The target is the sugar-specific transcriptional regulator TrmB from Halobacteria, possibly just one domain of it.

Target sequence: MLAGTPTVVEIVDTLLDLPARRESDESELAELAGVSRRSAQSHTETLVRAGVLTEVPGTTPQRYRVDEDSEVVEHLWELDAAVARSGPTRD

Starting binder sequence: MSESNKAKIRIYELLLEIAASMISFLSSRAEKARKKGDKEKEERAKEQLEEFIEIYESIEEDIEELA

Structure prediction before any mutation:
Amino acid sequence: MLAGTPTVVEIVDTLLDLPARRESDESELAELAGVSRRSAQSHTETLVRAGVLTEVPGTTPQRYRVDEDSEVVEHLWELDAAVARSGPTRD
Amino acid sequence: MSESNKAKIRIYELLLEIAASMISFLSSRAEKARKKGDKEKEERAKEQLEEFIEIYESIEEDIEELA
């Protein structure tokens, strides 16, 4: 399981740890998430289409930030908060 | 179905997998606490379990609306 953890999960987990306005390119996301550049490139397109990320206009290389107005991101934050409340150190 | 909606469903399905894992984990925690007679821990685990079930169901509803 750990060796086969879906790389998109690693990228999403990384995005949750960043400030919402943090801008990152694909290379930076790959490094932060601990995944290959190819995996980051592949999943960034999906995350933009899903409304998790938005493209920052006029940047080269293309940079992305979390889409704070997205319904998908709202679910992501709700789930993340619930997980944090359920951890060994909560309460 | 649009490519945007397909991508949303893919992300939602990942969130469902995470929520399901938490539901399984918390069900086990509640049962262990029940067997030990630890009522406070059991009730806490059950409250957390209900939280993840609600999240799971909310996401399922959104997937159905997109499909």

All structures and binding outcomes here are computational predictions, and none comes from an experiment.

## Design 1: position 52

In the starting binder, the first parent sequence, Phe52 of helix 2 rests against the target's Leu79, Ala82, Val83 and Ser86. What does tyrosine in its place do?

Prediction: The substitution is computed to be strongly unfavorable. Tyrosine hydrogen-bonds to Ser86 and the backbone of Ala82 and Val83, but these bonds may not repay the cost of burying a hydroxyl in a mostly nonpolar patch.

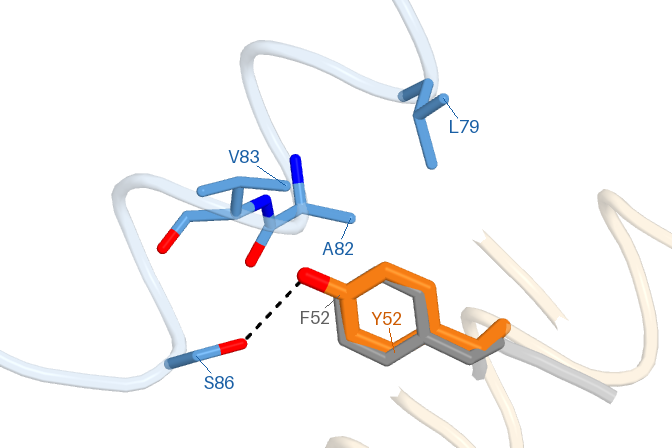
Tyrosine in place of Phe52 near the target's Leu79, Ala82, Val83 and Ser86, with the old side chain gray, the new one orange and target residues blue. Throughout, dashed lines are the polar contacts of just the one model drawn; only those that persist from model to model count as bonds in the text.

## Design 2: position 25

The binder's Phe25, in helix 1, has no lasting contact with the target. How does methionine fare there?

Prediction: This design is computed to be favorable and becomes the parent sequence. Methionine makes no lasting contact either, so the interface does not explain the gain.

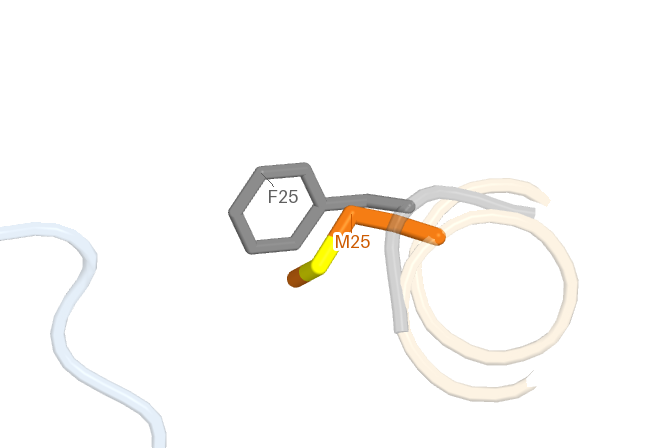
Methionine in place of Phe25, with no target residue close enough to show.

## Design 3: position 60

What follows from leucine in place of the binder's Glu60, a helix 2 residue that stays clear of the target?

Prediction: The effect is computed to be neutral, and the parent sequence stands. Leucine also stays clear, which probably explains why losing the charge matters little.

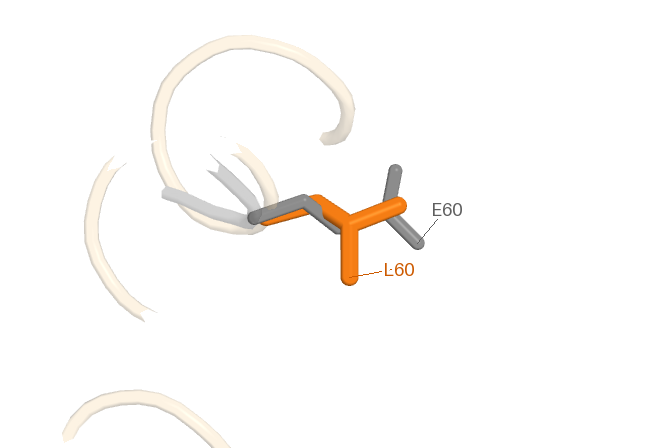
Leucine in place of Glu60, with no target residue in range.

## Design 4: positions 7 and 18

In binder helix 1, Ala7 touches the target's Arg49 and Ala50, and Ile18 touches its Leu79. What happens with phenylalanine in place of Ala7 and serine in place of Ile18?

Prediction: The pair is computed to be strongly unfavorable. Phe7 adds a contact with the target's Thr46, while Ser18 only grazes Leu79. Crowding by the ring or lost nonpolar packing could be responsible, and this design cannot separate them.

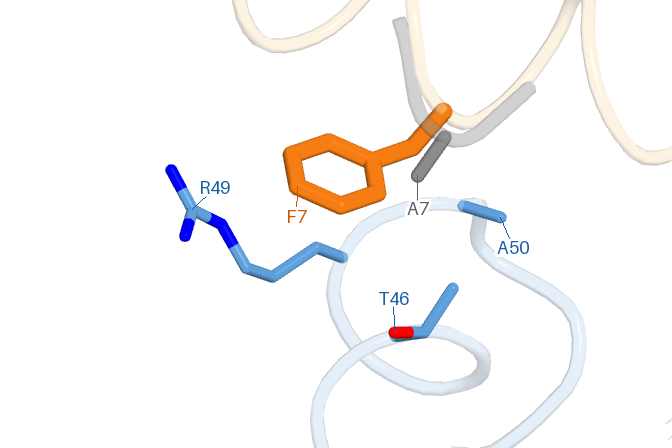
Phenylalanine in place of Ala7, beside the target's Thr46, Arg49 and Ala50.

## Design 5: position 4

The binder's Ser4 hydrogen-bonds to the backbone of the target's Arg49. What is the effect of tryptophan in its place?

Prediction: Tryptophan is computed to be unfavorable. It lies against Arg49 without the hydrogen bond, and the binder gains contacts with the target's Thr46 and Val52. The small polar contact seems to be worth more than the added packing.

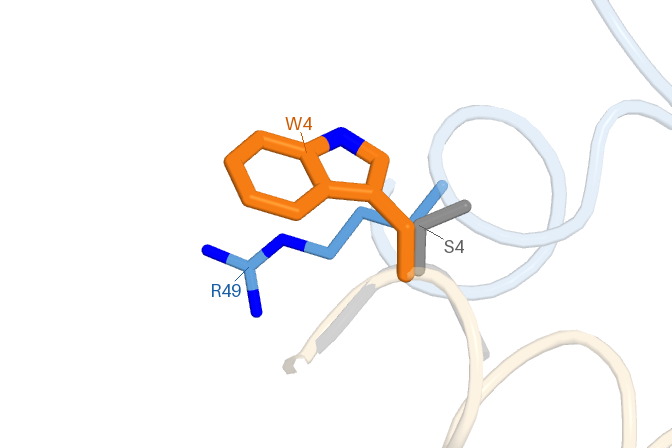
Tryptophan in place of Ser4, next to the target's Arg49.

## Design 6: position 8

Lys8 of the binder lies along the target's Ala50 and Val72. How does the design respond to tryptophan here?

Prediction: The result is computed to be strongly unfavorable. The binder cannot be placed reliably on the target, so new contacts are unknown. Lysine's slender chain or positive charge may be needed.

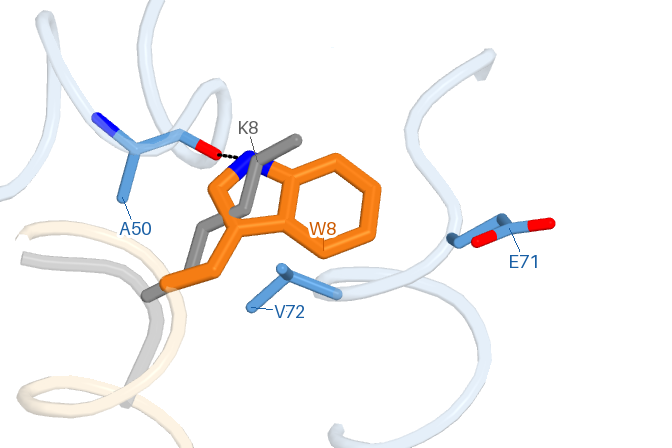
Tryptophan in place of Lys8, with the target's Ala50, Glu71 and Val72.

## Design 7: position 12

What about histidine in place of the binder's Tyr12, whose ring meets the target's Val72 and His75?

Prediction: Histidine is computed to be strongly unfavorable. It keeps Val72 but loses His75, and the binder's Lys8 slips off Val72. The smaller, more polar ring probably covers this surface too poorly.

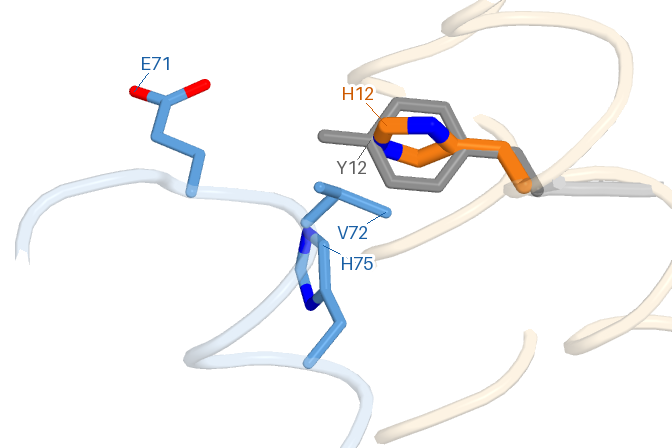
Histidine in place of Tyr12, near the target's Glu71, Val72 and His75.

## Design 8: positions 8 and 22

The binder's Lys8 contacts the target's Ala50 and Val72, while its Met22 just brushes Val83 and Ser86. What comes of glutamate in place of Lys8 with isoleucine in place of Met22?

Prediction: Together they are computed to be strongly unfavorable, and the binder's placement is uncertain. Glutamate might be repelled by the target's nearby Glu71, but isoleucine could also contribute.

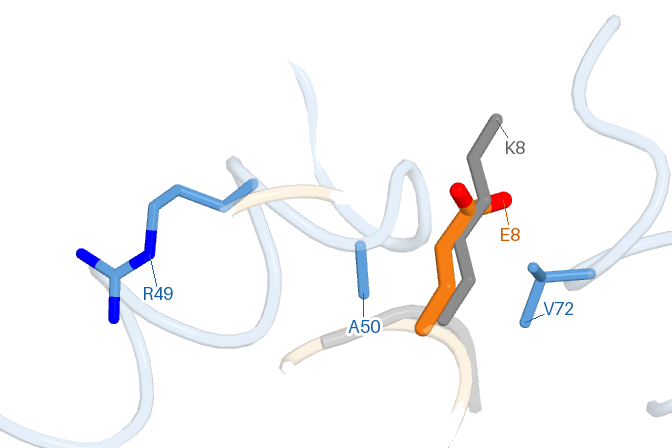
Glutamate in place of Lys8, with the target's Arg49, Ala50 and Val72.

## Design 9: position 48

Gln48, in binder helix 2, leans on the target's Ser86. What does serine in its place do?

Prediction: Serine is computed to be neutral, leaving the parent sequence as it is. It hardly reaches Ser86, suggesting that this contact contributes little.

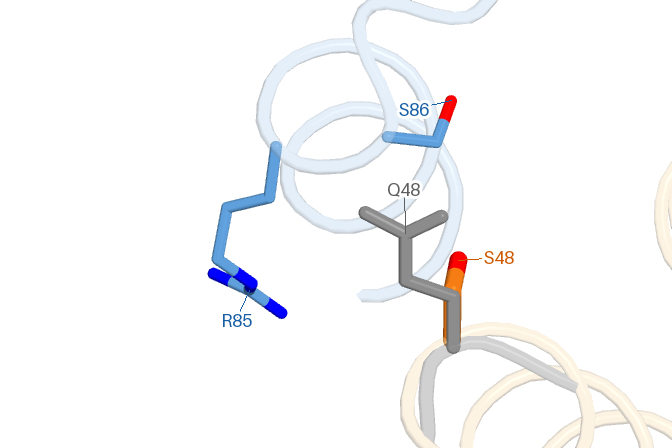
Serine in place of Gln48, near the target's Arg85 and Ser86.

## Design 10: position 48

And what of threonine in place of the same Gln48, with its contact to the target's Ser86?

Prediction: This substitution is computed to be unfavorable, although threonine still touches Ser86. Since serine is tolerated, shortness is an unlikely cause. Threonine's branch next to the backbone may suit the helix less well.

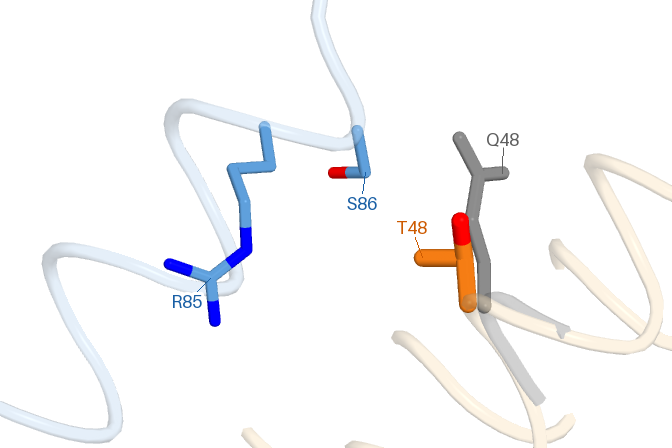
Threonine in place of Gln48, near the target's Arg85 and Ser86.

## Design 11: position 52

In the parent sequence, Phe52 covers the target's Leu79, Ala82 and Val83. How does methionine compare?

Prediction: The exchange is computed to be neutral and is not carried forward. Methionine holds Leu79 and Ala82 but loses Val83. Taken with tyrosine, this suggests that nonpolar character matters more here than an aromatic ring.

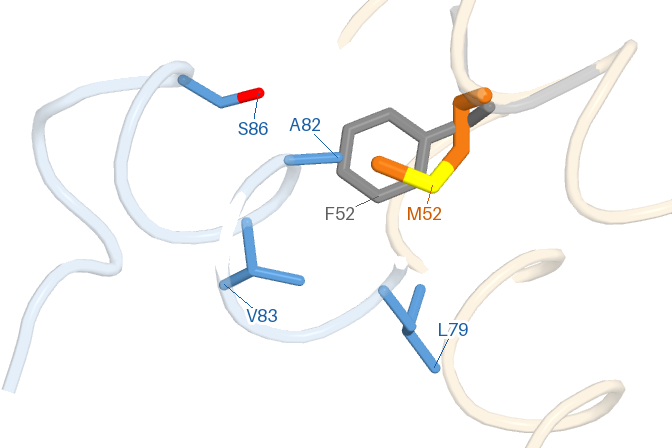
Methionine in place of Phe52, facing the target's Leu79, Ala82, Val83 and Ser86.

## Design 12: positions 15 and 19

In binder helix 1, Leu15 sits against the target's His75, Leu76 and Leu79, and Ala19 grazes Leu79. What happens with proline in place of Leu15 and glycine in place of Ala19?

Prediction: The combination is computed to be strongly unfavorable. Pro15 retains only Leu76, and Gly19 has no lasting contact. The binder's Ile11 also loses the target's Val72, and its Asp62 loses a hydrogen bond to His75. Both new residues tend to destabilize helices, which may unsettle the binding face.

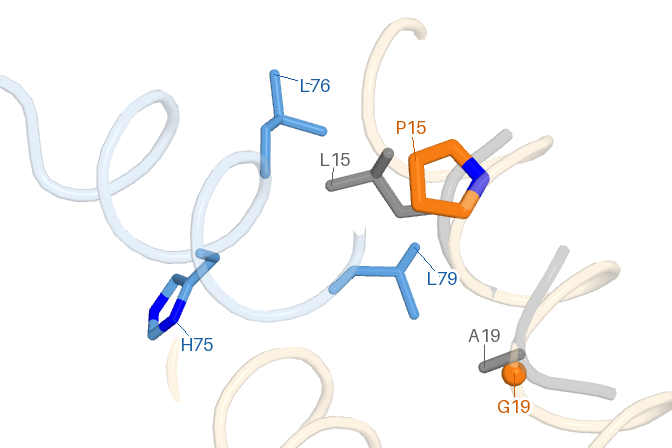
Proline in place of Leu15 and glycine in place of Ala19, with the target's His75, Leu76 and Leu79.

## Design 13: position 18

The binder's Ile18 touches the target's Leu79. What changes with valine in its place?

Prediction: Valine is computed to be neutral, so the parent sequence keeps isoleucine. Though one carbon smaller, valine still reaches Leu79, which apparently suffices.

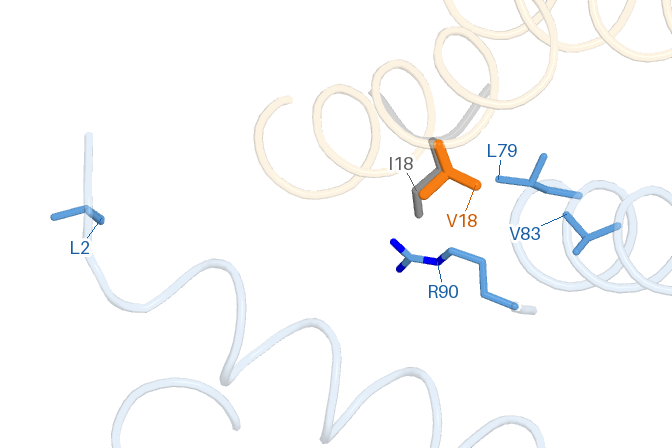
Valine in place of Ile18, among the target's Leu2, Leu79, Val83 and Arg90.

## Design 14: position 55

Ile55, in binder helix 2, fits against the target's Glu78 and Leu79. How does serine fare there?

Prediction: Serine is computed to be strongly unfavorable. It loses Glu78 and scarcely meets Leu79, probably leaving a polar gap where a nonpolar side chain filled the interface.

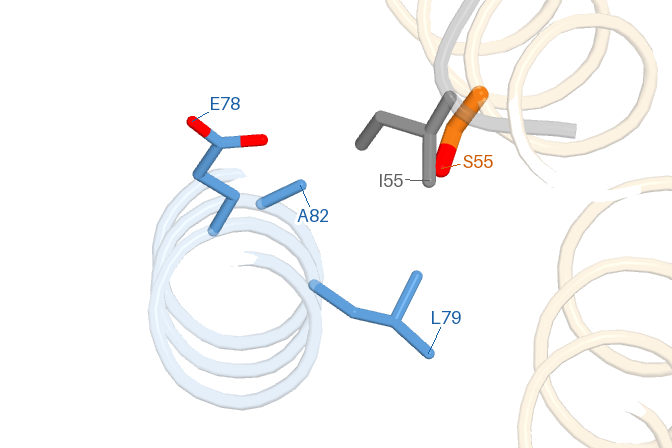
Serine in place of Ile55, opposite the target's Glu78, Leu79 and Ala82.

## Design 15: position 19

The binder's Ala19 only brushes the target's Leu79. What does glycine in its place do on its own?

Prediction: Glycine alone is computed to be unfavorable. The faint contact disappears, and the helix probably becomes more flexible. The loss is smaller than in design 12, implying that proline adds harm of its own there.

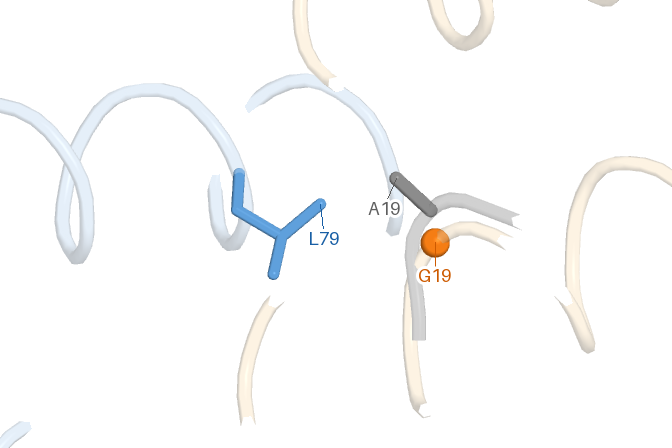
Glycine in place of Ala19, near the target's Leu79.

## Design 16: positions 15 and 62

The binder's Leu15 contacts the target's His75, Leu76 and Leu79. Its Asp62 hydrogen-bonds to His75 and lies near the similarly charged Glu71. What results from methionine in place of Leu15 and serine in place of Asp62?

Prediction: The pair is computed to be favorable, giving a new parent sequence. Met15 keeps all of leucine's partners, and Ser62 hydrogen-bonds to both Glu71 and His75. Trading repulsion for a hydrogen bond is a plausible reason, though the binder's Glu65 now approaches Glu71 and neither substitution is tested alone.

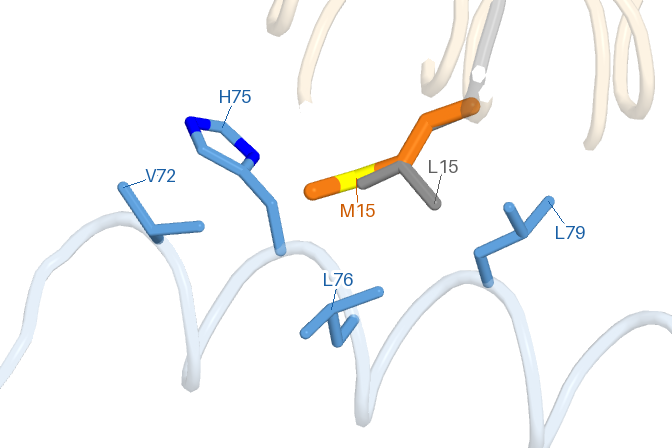
Methionine in place of Leu15, against the target's Val72, His75, Leu76 and Leu79.

## Design 17: positions 51 and 55

The binder's Glu51 touches the target's Ala82 and forms a salt bridge with Arg85, while its Ile55 touches Leu79. What about leucine in place of each?

Prediction: This design is computed to be unfavorable. Leu55 meets Glu78 and Leu79, but Leu51 makes no lasting contact, and the binder's Leu14 loses the target's Val9. The missing salt bridge is a likely cause, though the new shape at position 55 may also count.

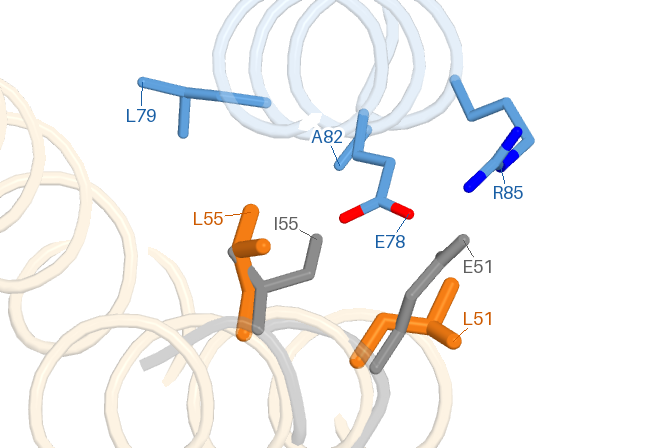
Leucine in place of both Ile55 and Glu51, with the target's Glu78, Leu79, Ala82 and Arg85.

## Design 18: position 18

What is the effect of arginine in place of the binder's Ile18, which rests on the target's Leu79?

Prediction: Arginine is computed to be favorable and is carried forward. It still lies against Leu79 and forms a salt bridge with the target's Asp13. The binder's Met15, Met25 and Ile55 also gain the target's Val72, Thr89 and Glu78, respectively. Arginine's long stem probably preserves the packing while its charged tip reaches a new partner.

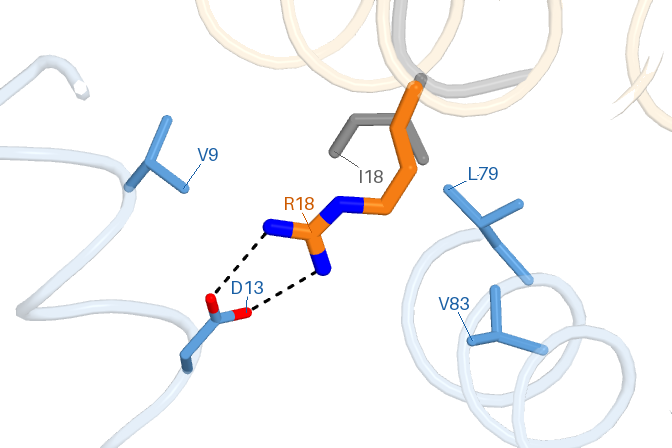
Arginine in place of Ile18, with the target's Val9, Asp13, Leu79 and Val83.

## What the predictions favor

The best design overall is design 18, which carries Met15, Arg18, Met25 and Ser62. Its binding is computed to be much more favorable than the starting binder's, and its interface is modelled with confidence.

Final binder sequence: MSESNKAKIRIYELMLERAASMISMLSSRAEKARKKGDKEKEERAKEQLEEFIEIYESIEESIEELA

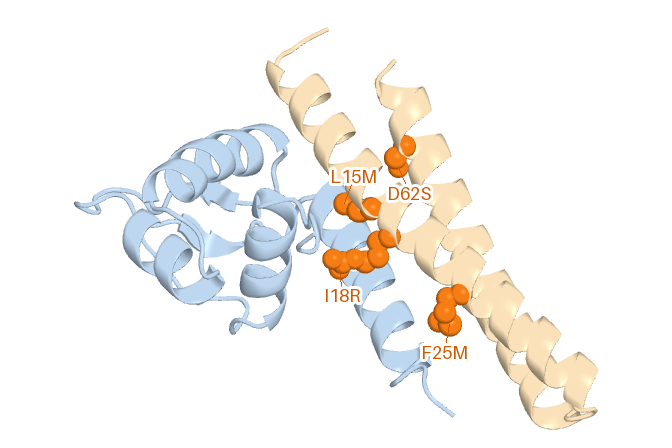
The final complex, with the target pale blue, the binder pale orange and the side chains that differ from the start as orange spheres.

The predictions favor nonpolar cover for the target's helical surface from Val72 to Val83, especially Leu79. On the binder, that means leucine or methionine at position 15, phenylalanine or methionine at 52, isoleucine at 55 and tyrosine at 12. Position 18 accepts isoleucine or valine but does best with arginine, which also reaches the target's Asp13.

Around this core, the favored binder keeps Ser4 and Lys8 by the target's Arg49 and Ala50. Glu51 opposite the target's Arg85 and Ser62 beside its Glu71 and His75 also look suitable, though the evidence comes from paired substitutions. Methionine is preferred to phenylalanine at binder position 25, for unclear reasons.

The predictions argue against tryptophan at binder positions 4 and 8, histidine at 12, threonine at 48, tyrosine at 52, serine at 55, and proline or glycine in the middle of helix 1. Extra contacts are expected to help only when the side chain also suits its surroundings.